# Minibinder mutations against a UspA domain protein from Thioalkalivibrio

Target, UspA domain protein (possibly one domain of a longer chain): MELKTMLVPVDGSANAWRAVEVAADLAAKYQTRVVLVSVLLQGEVPPHIRKLSDLPDPNDPPLAVGGAAVGSSVPPKVLRDIAKKLNEQAHEYFTALGVTDIGHHVEDGSPAKVILQQAEYHDVDMIVMGSRGLGGLQGLLAGSVSHKVQQLARCIVVTVN

Starting binder, 82 residues: MSEEEIKAYAIILLYIVEAIQVKGMFPYARKWIDELESEASDEELKKVLEEARELLKLAEEGKAPKSAIEALREKALKILSQ

Folding the sequences together gives this model.
């Protein structure tokens, strides 16, 4: 198997960080190019955040990005800066293990759709991702993003617990 | 601190809680805690950051209880929901 390029989604969840650890070990061994993707949720909010009575006030604009921002006053710029920091943190981890060919992307949209689009655009051989994201521990159906990616990806998908 | 700043820090606290659960990420969790402590003026946020630091110390020793991790997450979510 030739492992030229892998995609590693980063959402800051523990499962995503465990996936980064697995991906870094593989990429170091195969000298793989790594594409890091952080996805800003476009108006999608994990159910546990929504249940905190953060439904939009009629006098406030609805949030279009950031799942943790739940109709809050947190600016989209702050969410984008956090996403960039998550990518930077993952980059430093890969670099510490000797991986040097690393690209970053921060994208707005539905996580599964963005991941699949980025995988096709970069012609990746493998996606390495957490089995669950930030919402899976608080009553959100676990693994919906990873299940969609597994169903629709045209490359190897590794899911990590 | 403005309400927006407190909520932004509460979001970062949620990411710290996640990083504390993964050994390879402990140095980054510590860096985030250090940065937020240097900037935080809100008393509730300061208390939660102290708890995060103590939980990280336990995690580095392999002794962080899942219940403590969940309790810290709930505190961060409470701040965010205000």
């Amino acid at each position: 198997m030739e492992l030229k390029t892998m995609l590693v989604p980063v959402d800051g969840s523990a499962n995503a960080w465990r996936a980064v650890e697995v991906a870094a070990d593989l990429a170091a061994k195969y000298q793989t190019r790594v594409v890091l993707v952080s996805v800003l949720l476009q108006g999608e909010v994990p159910p546990h955040i929504r249940k905190l009575s953060d439904l939009p006030d009629p006098n406030d604009p609805p949030l279009a990005v950031g799942g943790a921002a739940v109709g809050s006053s947190v600016p989209p710029k702050v969410l984008r800066d956090i996403a960039k920091k998550l990518n930077e943190q993952a980059h430093e981890y890969f670099t510490a293990l000797g991986v040097t060919d690393i690209g970053h992307h921060v994208e707005d949209g539905s996580p599964a759709k963005v991941i699949l689009q980025q995988a096709e655009y970069h012609d990746v051989d493998m996606i390495v991702m957490g089995s669950r994201g930030l919402g899976g521990l608080q009553g959100l159906l676990a693994g919906s993003v990873s299940h969609k990616v597994q169903q629709l990806a045209r490359c190897i998908v590794v899911t990590v617990n | 601190m403005s309400e927006e700043e407190i909520k932004a820090y509460a979001i970062i606290l949620l990411y710290i809680v996640e990083a504390i659960q993964v050994k390879g990420m402990f140095p980054y969790a510590r860096k985030w805690i250090d940065e937020l402590e240097s900037e935080a003026s809100d008393e509730e946020l300061k208390k939660v950051l102290e708890e995060a630091r103590e939980l990280l110390k336990l995690a580095e020793e392999g002794k962080a209880p899942k219940s403590a991790i969940e309790a810290l997450r709930e505190k961060a979510l409470k701040i965010l929901s205000q």

The structures and the binding outcomes below are all computed, the outcomes being estimates drawn from modelled interfaces, and none of them has been measured.

1. G24->K, Y28->M and K31->H, all on binder helix 2, are made together on the starting design. Effect on the binder's predicted hold on the target: much looser, so the start remains the current lead. In the lead, the backbone of G24 hydrogen-bonds to target E21, Y28 packs on target Q89 and E92 while its side chain hydrogen-bonds to the backbone of Y93, and K31 only grazes E92. The triple mutant has no reliably modelled pose, so its new contacts are unknown. Losing the aromatic ring at 28 may contribute, but the three changes cannot be separated.

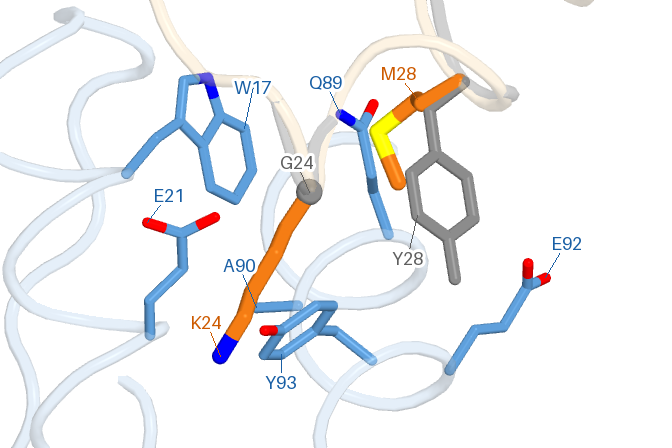
Close-up of G24->K and Y28->M laid onto the earlier design's pose, with old side chains gray, new ones orange and target residues, including W17, E21, Q89, E92 and Y93, blue. Only one of the repeated predictions is pictured each time, with dashes for its possible hydrogen bonds; the text counts only contacts that most of the models share.

2. Y28->F, on helix 2, is made alone. After it, the predicted affinity for the target is higher, and F28 enters the current lead. The tyrosine's hydrogen bond to the backbone of target Y93 disappears, but the ring still packs on Q89 and E92 and now on Y93 too. The likely reason is that a purely nonpolar ring suits this spot better than one carrying a hydroxyl.

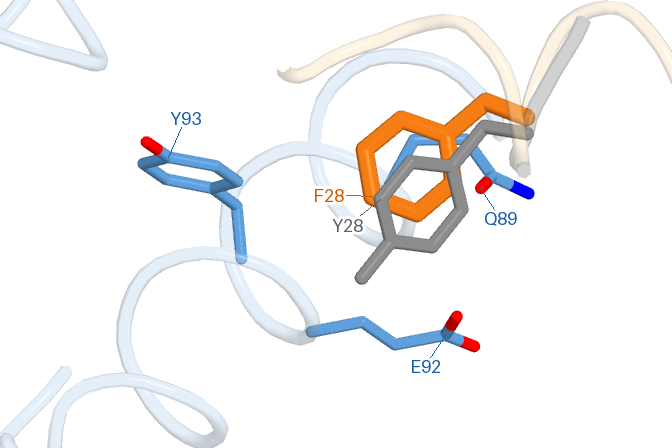
Close-up of Y28->F with target residues Q89, E92 and Y93.

3. V22->D in the loop between helices 1 and 2, W32->F on helix 2 and S67->D on helix 4 are made together. The entry for this trio lists its predicted effect on binding as strongly unfavorable, and the current lead stands. Before the change, V22 packs on target A14, W17, R18 and E21, W32 packs on K85, L86 and Q89, and S67 has no lasting contact with the target. The mutant's pose is too uncertain to read. A charge replacing the greasy V22 beside W17 is a plausible cost, though the smaller ring at 32 could matter as well.

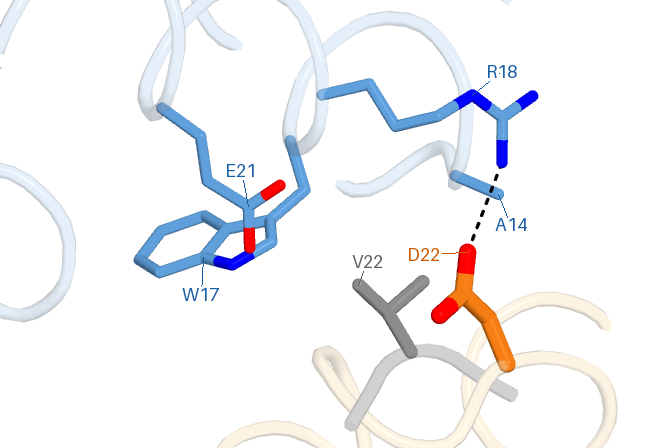
Close-up of V22->D with target residues A14, W17, R18 and E21.

4. Q21->M on helix 1 and F28->W on helix 2 are made together. They make predicted binding weaker, and the current lead is kept. M21 repeats what Q21 does: it packs on target A14, and its backbone hydrogen-bonds to R18. W28 packs on W17 and Q89 but gives up E92 and Y93. Elsewhere, binder I11 gains packing on A69, and the side chain of Y15 gains a hydrogen bond to the backbone of G66. The larger ring at 28 may fit less well, but the pair does not isolate it.

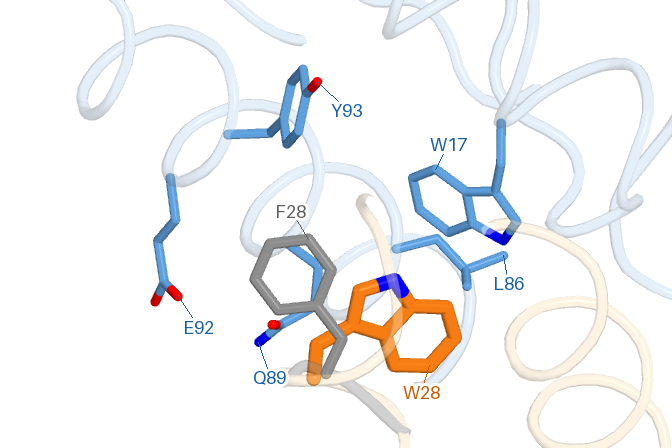
Close-up of F28->W with target residues W17, L86, Q89, E92 and Y93.

5. Y15->Q on helix 1, F28->Y on helix 2 and L77->P on helix 4 are made together. Effect on the binder's predicted hold on the target: looser, with no change to the current lead. Y15 packs on target G12, I82, L86 and L134; Q15 only skims these and a few neighbors, and the whole pose moves. Y28 keeps its packing and recovers the side-chain hydrogen bond to the backbone of Y93, while P77 merely grazes L52. Exchanging an aromatic ring for a polar chain beside I82, L86 and L134 probably costs packing, but the share of each mutation is unknown.

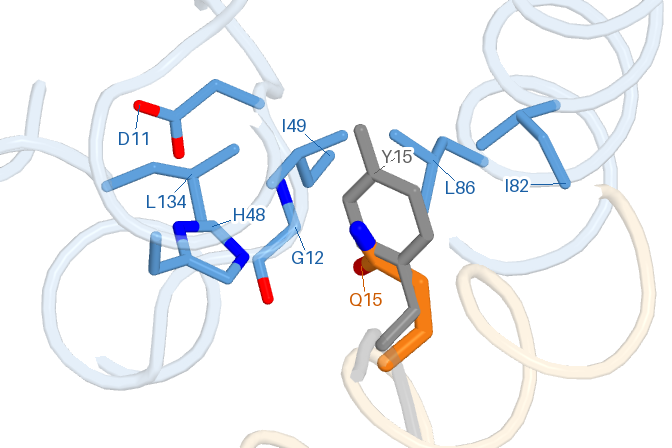
Close-up of Y15->Q with target residues D11, G12, H48, I49, I82, L86 and L134.

6. E18->Q on helix 1 and E35->Q on helix 2 are made together. After them, the predicted affinity for the target is much lower, and the current lead holds. E18 packs on target G12, S13 and L134, and its side chain hydrogen-bonds to the backbone of A14; E35 forms a salt bridge with K85. No dependable pose emerges for the mutant. Neutral glutamine cannot form that salt bridge, which may be part of the loss, but position 18 changes at the same time.

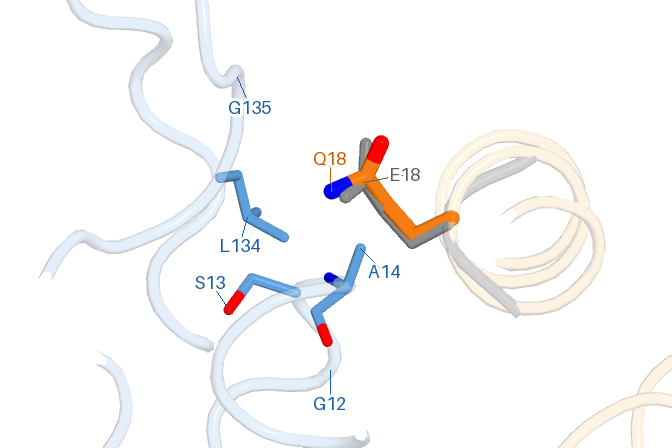
Close-up of E18->Q laid onto the earlier design's pose, with target residues G12, S13, A14, L134 and G135.

7. I11->L and E18->K, both on helix 1, are made together. The entry for the pair lists its predicted effect on binding as strongly unfavorable, leaving the current lead in place. I11 packs on target V74 and I82, and E18 has the contacts described in round 6. The model does not settle on a pose for the mutant. Since leucine is about as greasy as isoleucine, the reversed charge at 18 looks the likelier problem, though this round cannot prove it.

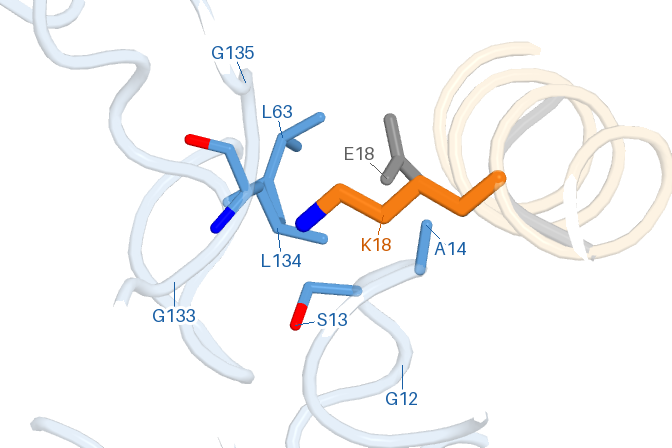
Close-up of E18->K laid onto the earlier design's pose, with target residues G12, S13, A14, L63, G133, L134 and G135.

8. Q21->K, on helix 1, is made alone. It makes predicted binding weaker, and the current lead is unchanged. The listed contacts are the same before and after: packing on target A14, and a hydrogen bond from the binder's backbone to R18. They therefore do not explain the drop. One possibility is that a positive lysine is unwelcome near the positive R18.

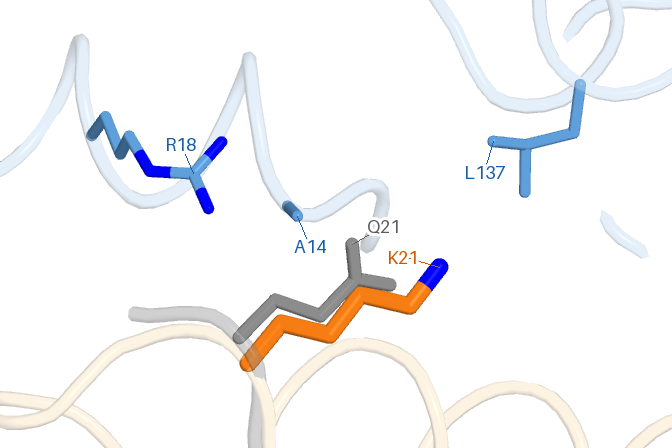
Close-up of Q21->K with target residues A14, R18 and L137.

9. G24->F on helix 2 and P65->S in a loop are made together. Effect on the binder's predicted hold on the target: tighter, and both mutations join the current lead. The backbone hydrogen bond from G24 to target E21 is lost, but F24 packs on W17, V20, E21 and Y93. Binder V22 lets go of E21, and M25 lets go of Y93. Residue 65 has no lasting target contact either way, so the new aromatic packing at 24 is the likelier source of the gain, without being isolated.

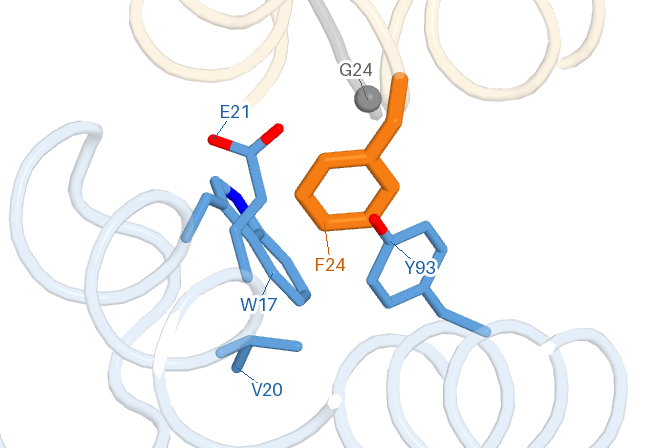
Close-up of G24->F with target residues W17, V20, E21 and Y93.

10. I11->T, E18->K and A19->L, all on helix 1, are made together. After them, the predicted affinity for the target is much lower, and the current lead stays. In that lead, I11 packs on target V74, E18 packs on G12, S13 and L134 with its side-chain hydrogen bond to the backbone of A14, and A19 just brushes W17. The mutant gives no trustworthy pose. Threonine is less greasy than isoleucine and lysine reverses the charge at 18, so either could hurt.

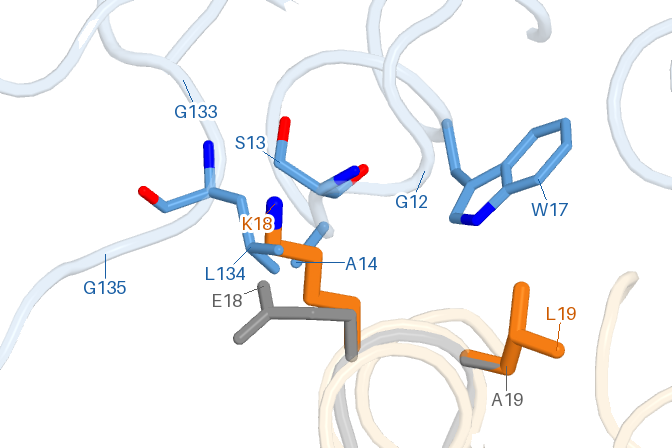
Close-up of E18->K and A19->L laid onto the earlier design's pose, with target residues G12, S13, A14, W17, G133, L134 and G135.

11. Y15->L and A19->Q on helix 1 and K31->R on helix 2 are made together. The entry for the trio lists its predicted effect on binding as favorable, and all three enter the current lead. L15 keeps packing on target G12, L86 and L134 but loses I82 and the tyrosine's hydrogen bond to the backbone of G66. Q19 packs on W17 and hydrogen-bonds with Q89, and R31 forms a salt bridge with E92. Binder W32 gains Q89, while A8 loses V78. The new polar and charged pairings plausibly help, but credit cannot be divided.

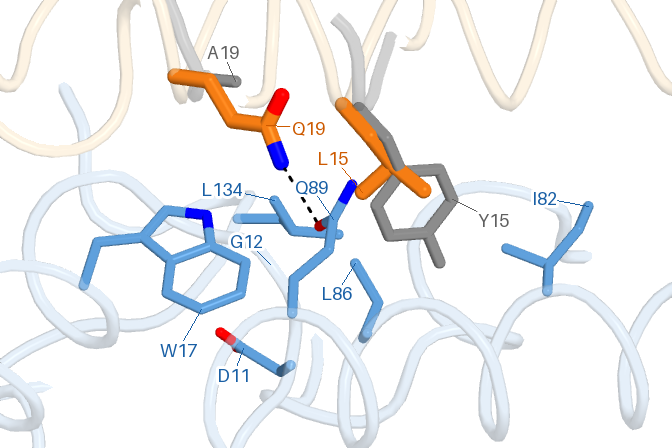
Close-up of Y15->L and A19->Q with target residues D11, G12, W17, I82, L86, Q89 and L134.

12. V22->W in the loop and F28->D on helix 2 are made together. They make predicted binding much weaker, and the current lead remains. V22 packs on target A14, W17 and R18, and F28 on Q89, E92 and Y93. The mutant's placement is not reliable. A negative aspartate near the negative E92 is an obvious suspect, but the much larger side chain at 22 may also be at fault.

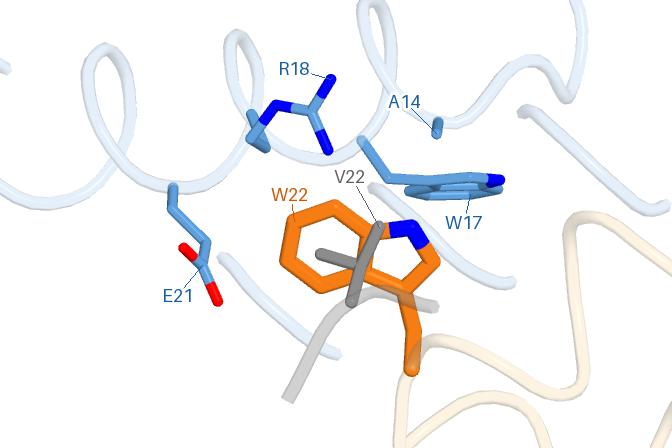
Close-up of V22->W with target residues A14, W17, R18 and E21.

13. E18->N, on helix 1, is made alone. Effect on the binder's predicted hold on the target: neither tighter nor looser, so the current lead is retained. The side-chain hydrogen bond moves from the backbone of target A14 to that of G12. N18 still packs on S13 but leaves L134, as does binder L15. Asparagine is shorter yet polar, and the replacement hydrogen bond may offset the lost packing.

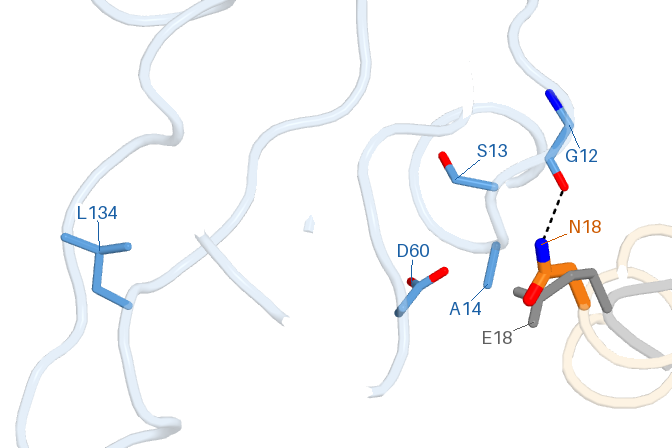
Close-up of E18->N with target residues G12, S13, A14, D60 and L134.

14. E4->A on helix 1 and F24->Y on helix 2 are made together. After them, the predicted affinity for the target is about the same, and the current lead is not replaced. E4 packs on target P75, whereas A4 only touches S73, V74 and P75 lightly. Y24 keeps W17, E21 and Y93, drops V20, and gains a side-chain hydrogen bond to the backbone of W17. Both residues at 24 are aromatic, which probably explains why so much of the packing survives.

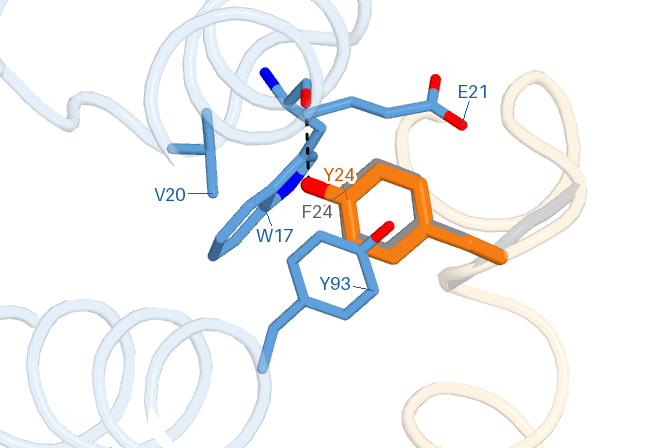
Close-up of F24->Y with target residues W17, V20, E21 and Y93.

15. I12->W and L15->N, both on helix 1, are made together. The entry for the pair lists its predicted effect on binding as unfavorable, and the current lead persists. W12 keeps I12's packing on target I82 and adds K85. L15 packs on G12, L86 and L134, but N15 has only glancing contacts there. Binder A8 gains V78 and L80 gains A69, without rescuing the result. Polar asparagine is probably a poor match for L86 and L134, though the bulk at 12 may contribute.

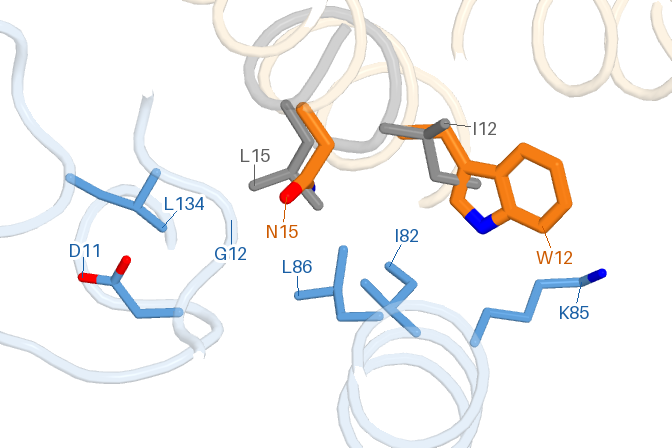
Close-up of I12->W and L15->N with target residues D11, G12, I82, K85, L86 and L134.

16. F28->H, on helix 2, is made alone. It makes predicted binding no different, and the current lead carries on. H28 packs on target Q89 and E92 but not Y93. Binder E4 gains S73 and M25 gains Q89, while the salt bridge between binder E35 and target K85 is lost. Histidine is still an aromatic ring, which may be why the swap is tolerated.

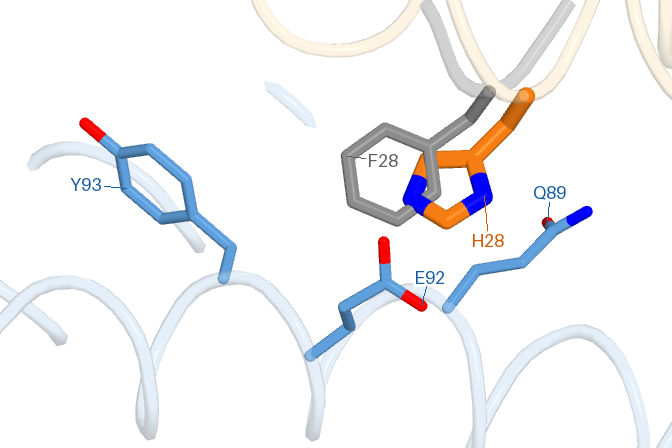
Close-up of F28->H with target residues Q89, E92 and Y93.

17. E18->M, on helix 1, is made alone. Effect on the binder's predicted hold on the target: much looser, so the current lead stands. M18 has no lasting target contact, and the pose shifts. Binder E4 loses P75, I11 loses V74 and L15 loses G12, while E5 and Y9 pick up V78 and Y9 also reaches D81. Methionine's side chain cannot replace the hydrogen bond that E18 makes to the backbone of A14, a likely reason for the loss.

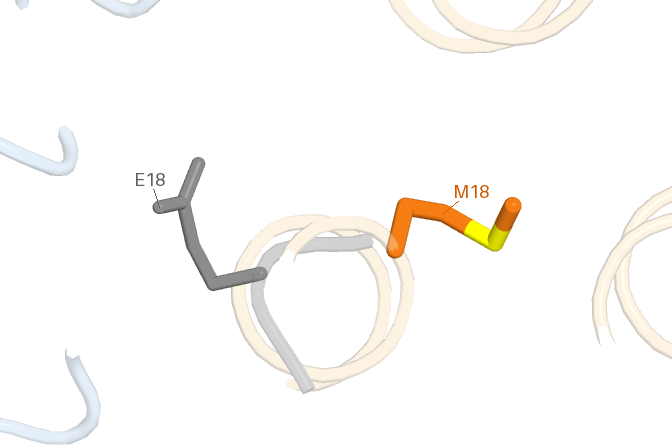
Close-up of E18->M with the old binder laid onto the new pose, where no target residue is close enough to be drawn.

The best design overall is therefore the lead from round 11, predicted to bind far better than the start. It carries Y15->L, A19->Q, G24->F, Y28->F, K31->R and P65->S.

Final binder: MSEEEIKAYAIILLLIVEQIQVKFMFPFARRWIDELESEASDEELKKVLEEARELLKLAEEGKASKSAIEALREKALKILSQ

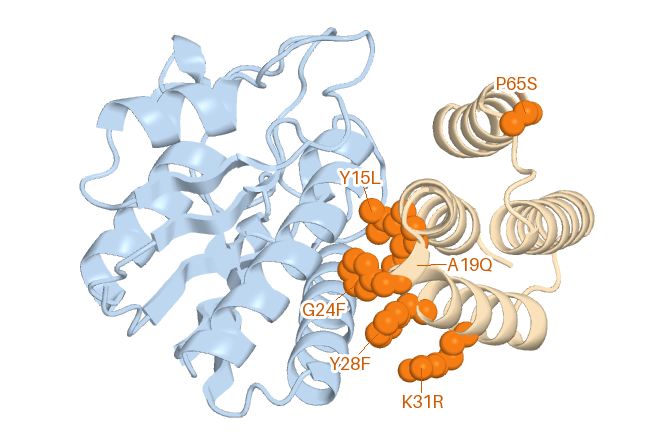
The whole final complex, target pale blue and binder pale orange, with the side chains that differ from the start shown as orange spheres.

What this target wants, as far as the predictions go, is a binder whose first two helices carry the interface. Position 18 favors a polar side chain that can hydrogen-bond near target G12 and A14: glutamate serves, asparagine does about as well, and methionine is heavily penalized. Lysine there fares badly twice, always in company. Position 28 favors an aromatic ring against Q89, E92 and Y93, with phenylalanine ahead of tyrosine and level with histidine; tryptophan, methionine and aspartate appear only in weaker combinations. Position 24 favors phenylalanine or tyrosine against W17, E21 and Y93.

Position 15 seems to want a greasy side chain near L86 and L134, since both polar replacements sit in weaker combinations. Valine at 22 is best left alone, though aspartate and tryptophan were never tried there singly. At 21, glutamine is favored over lysine. Q19 and R31 offer polar and charged partners to Q89 and E92, but their separate value is untested, as is that of E35 opposite K85. The clearest things to avoid are losing the polar group at 18 and adding positive charge at 21.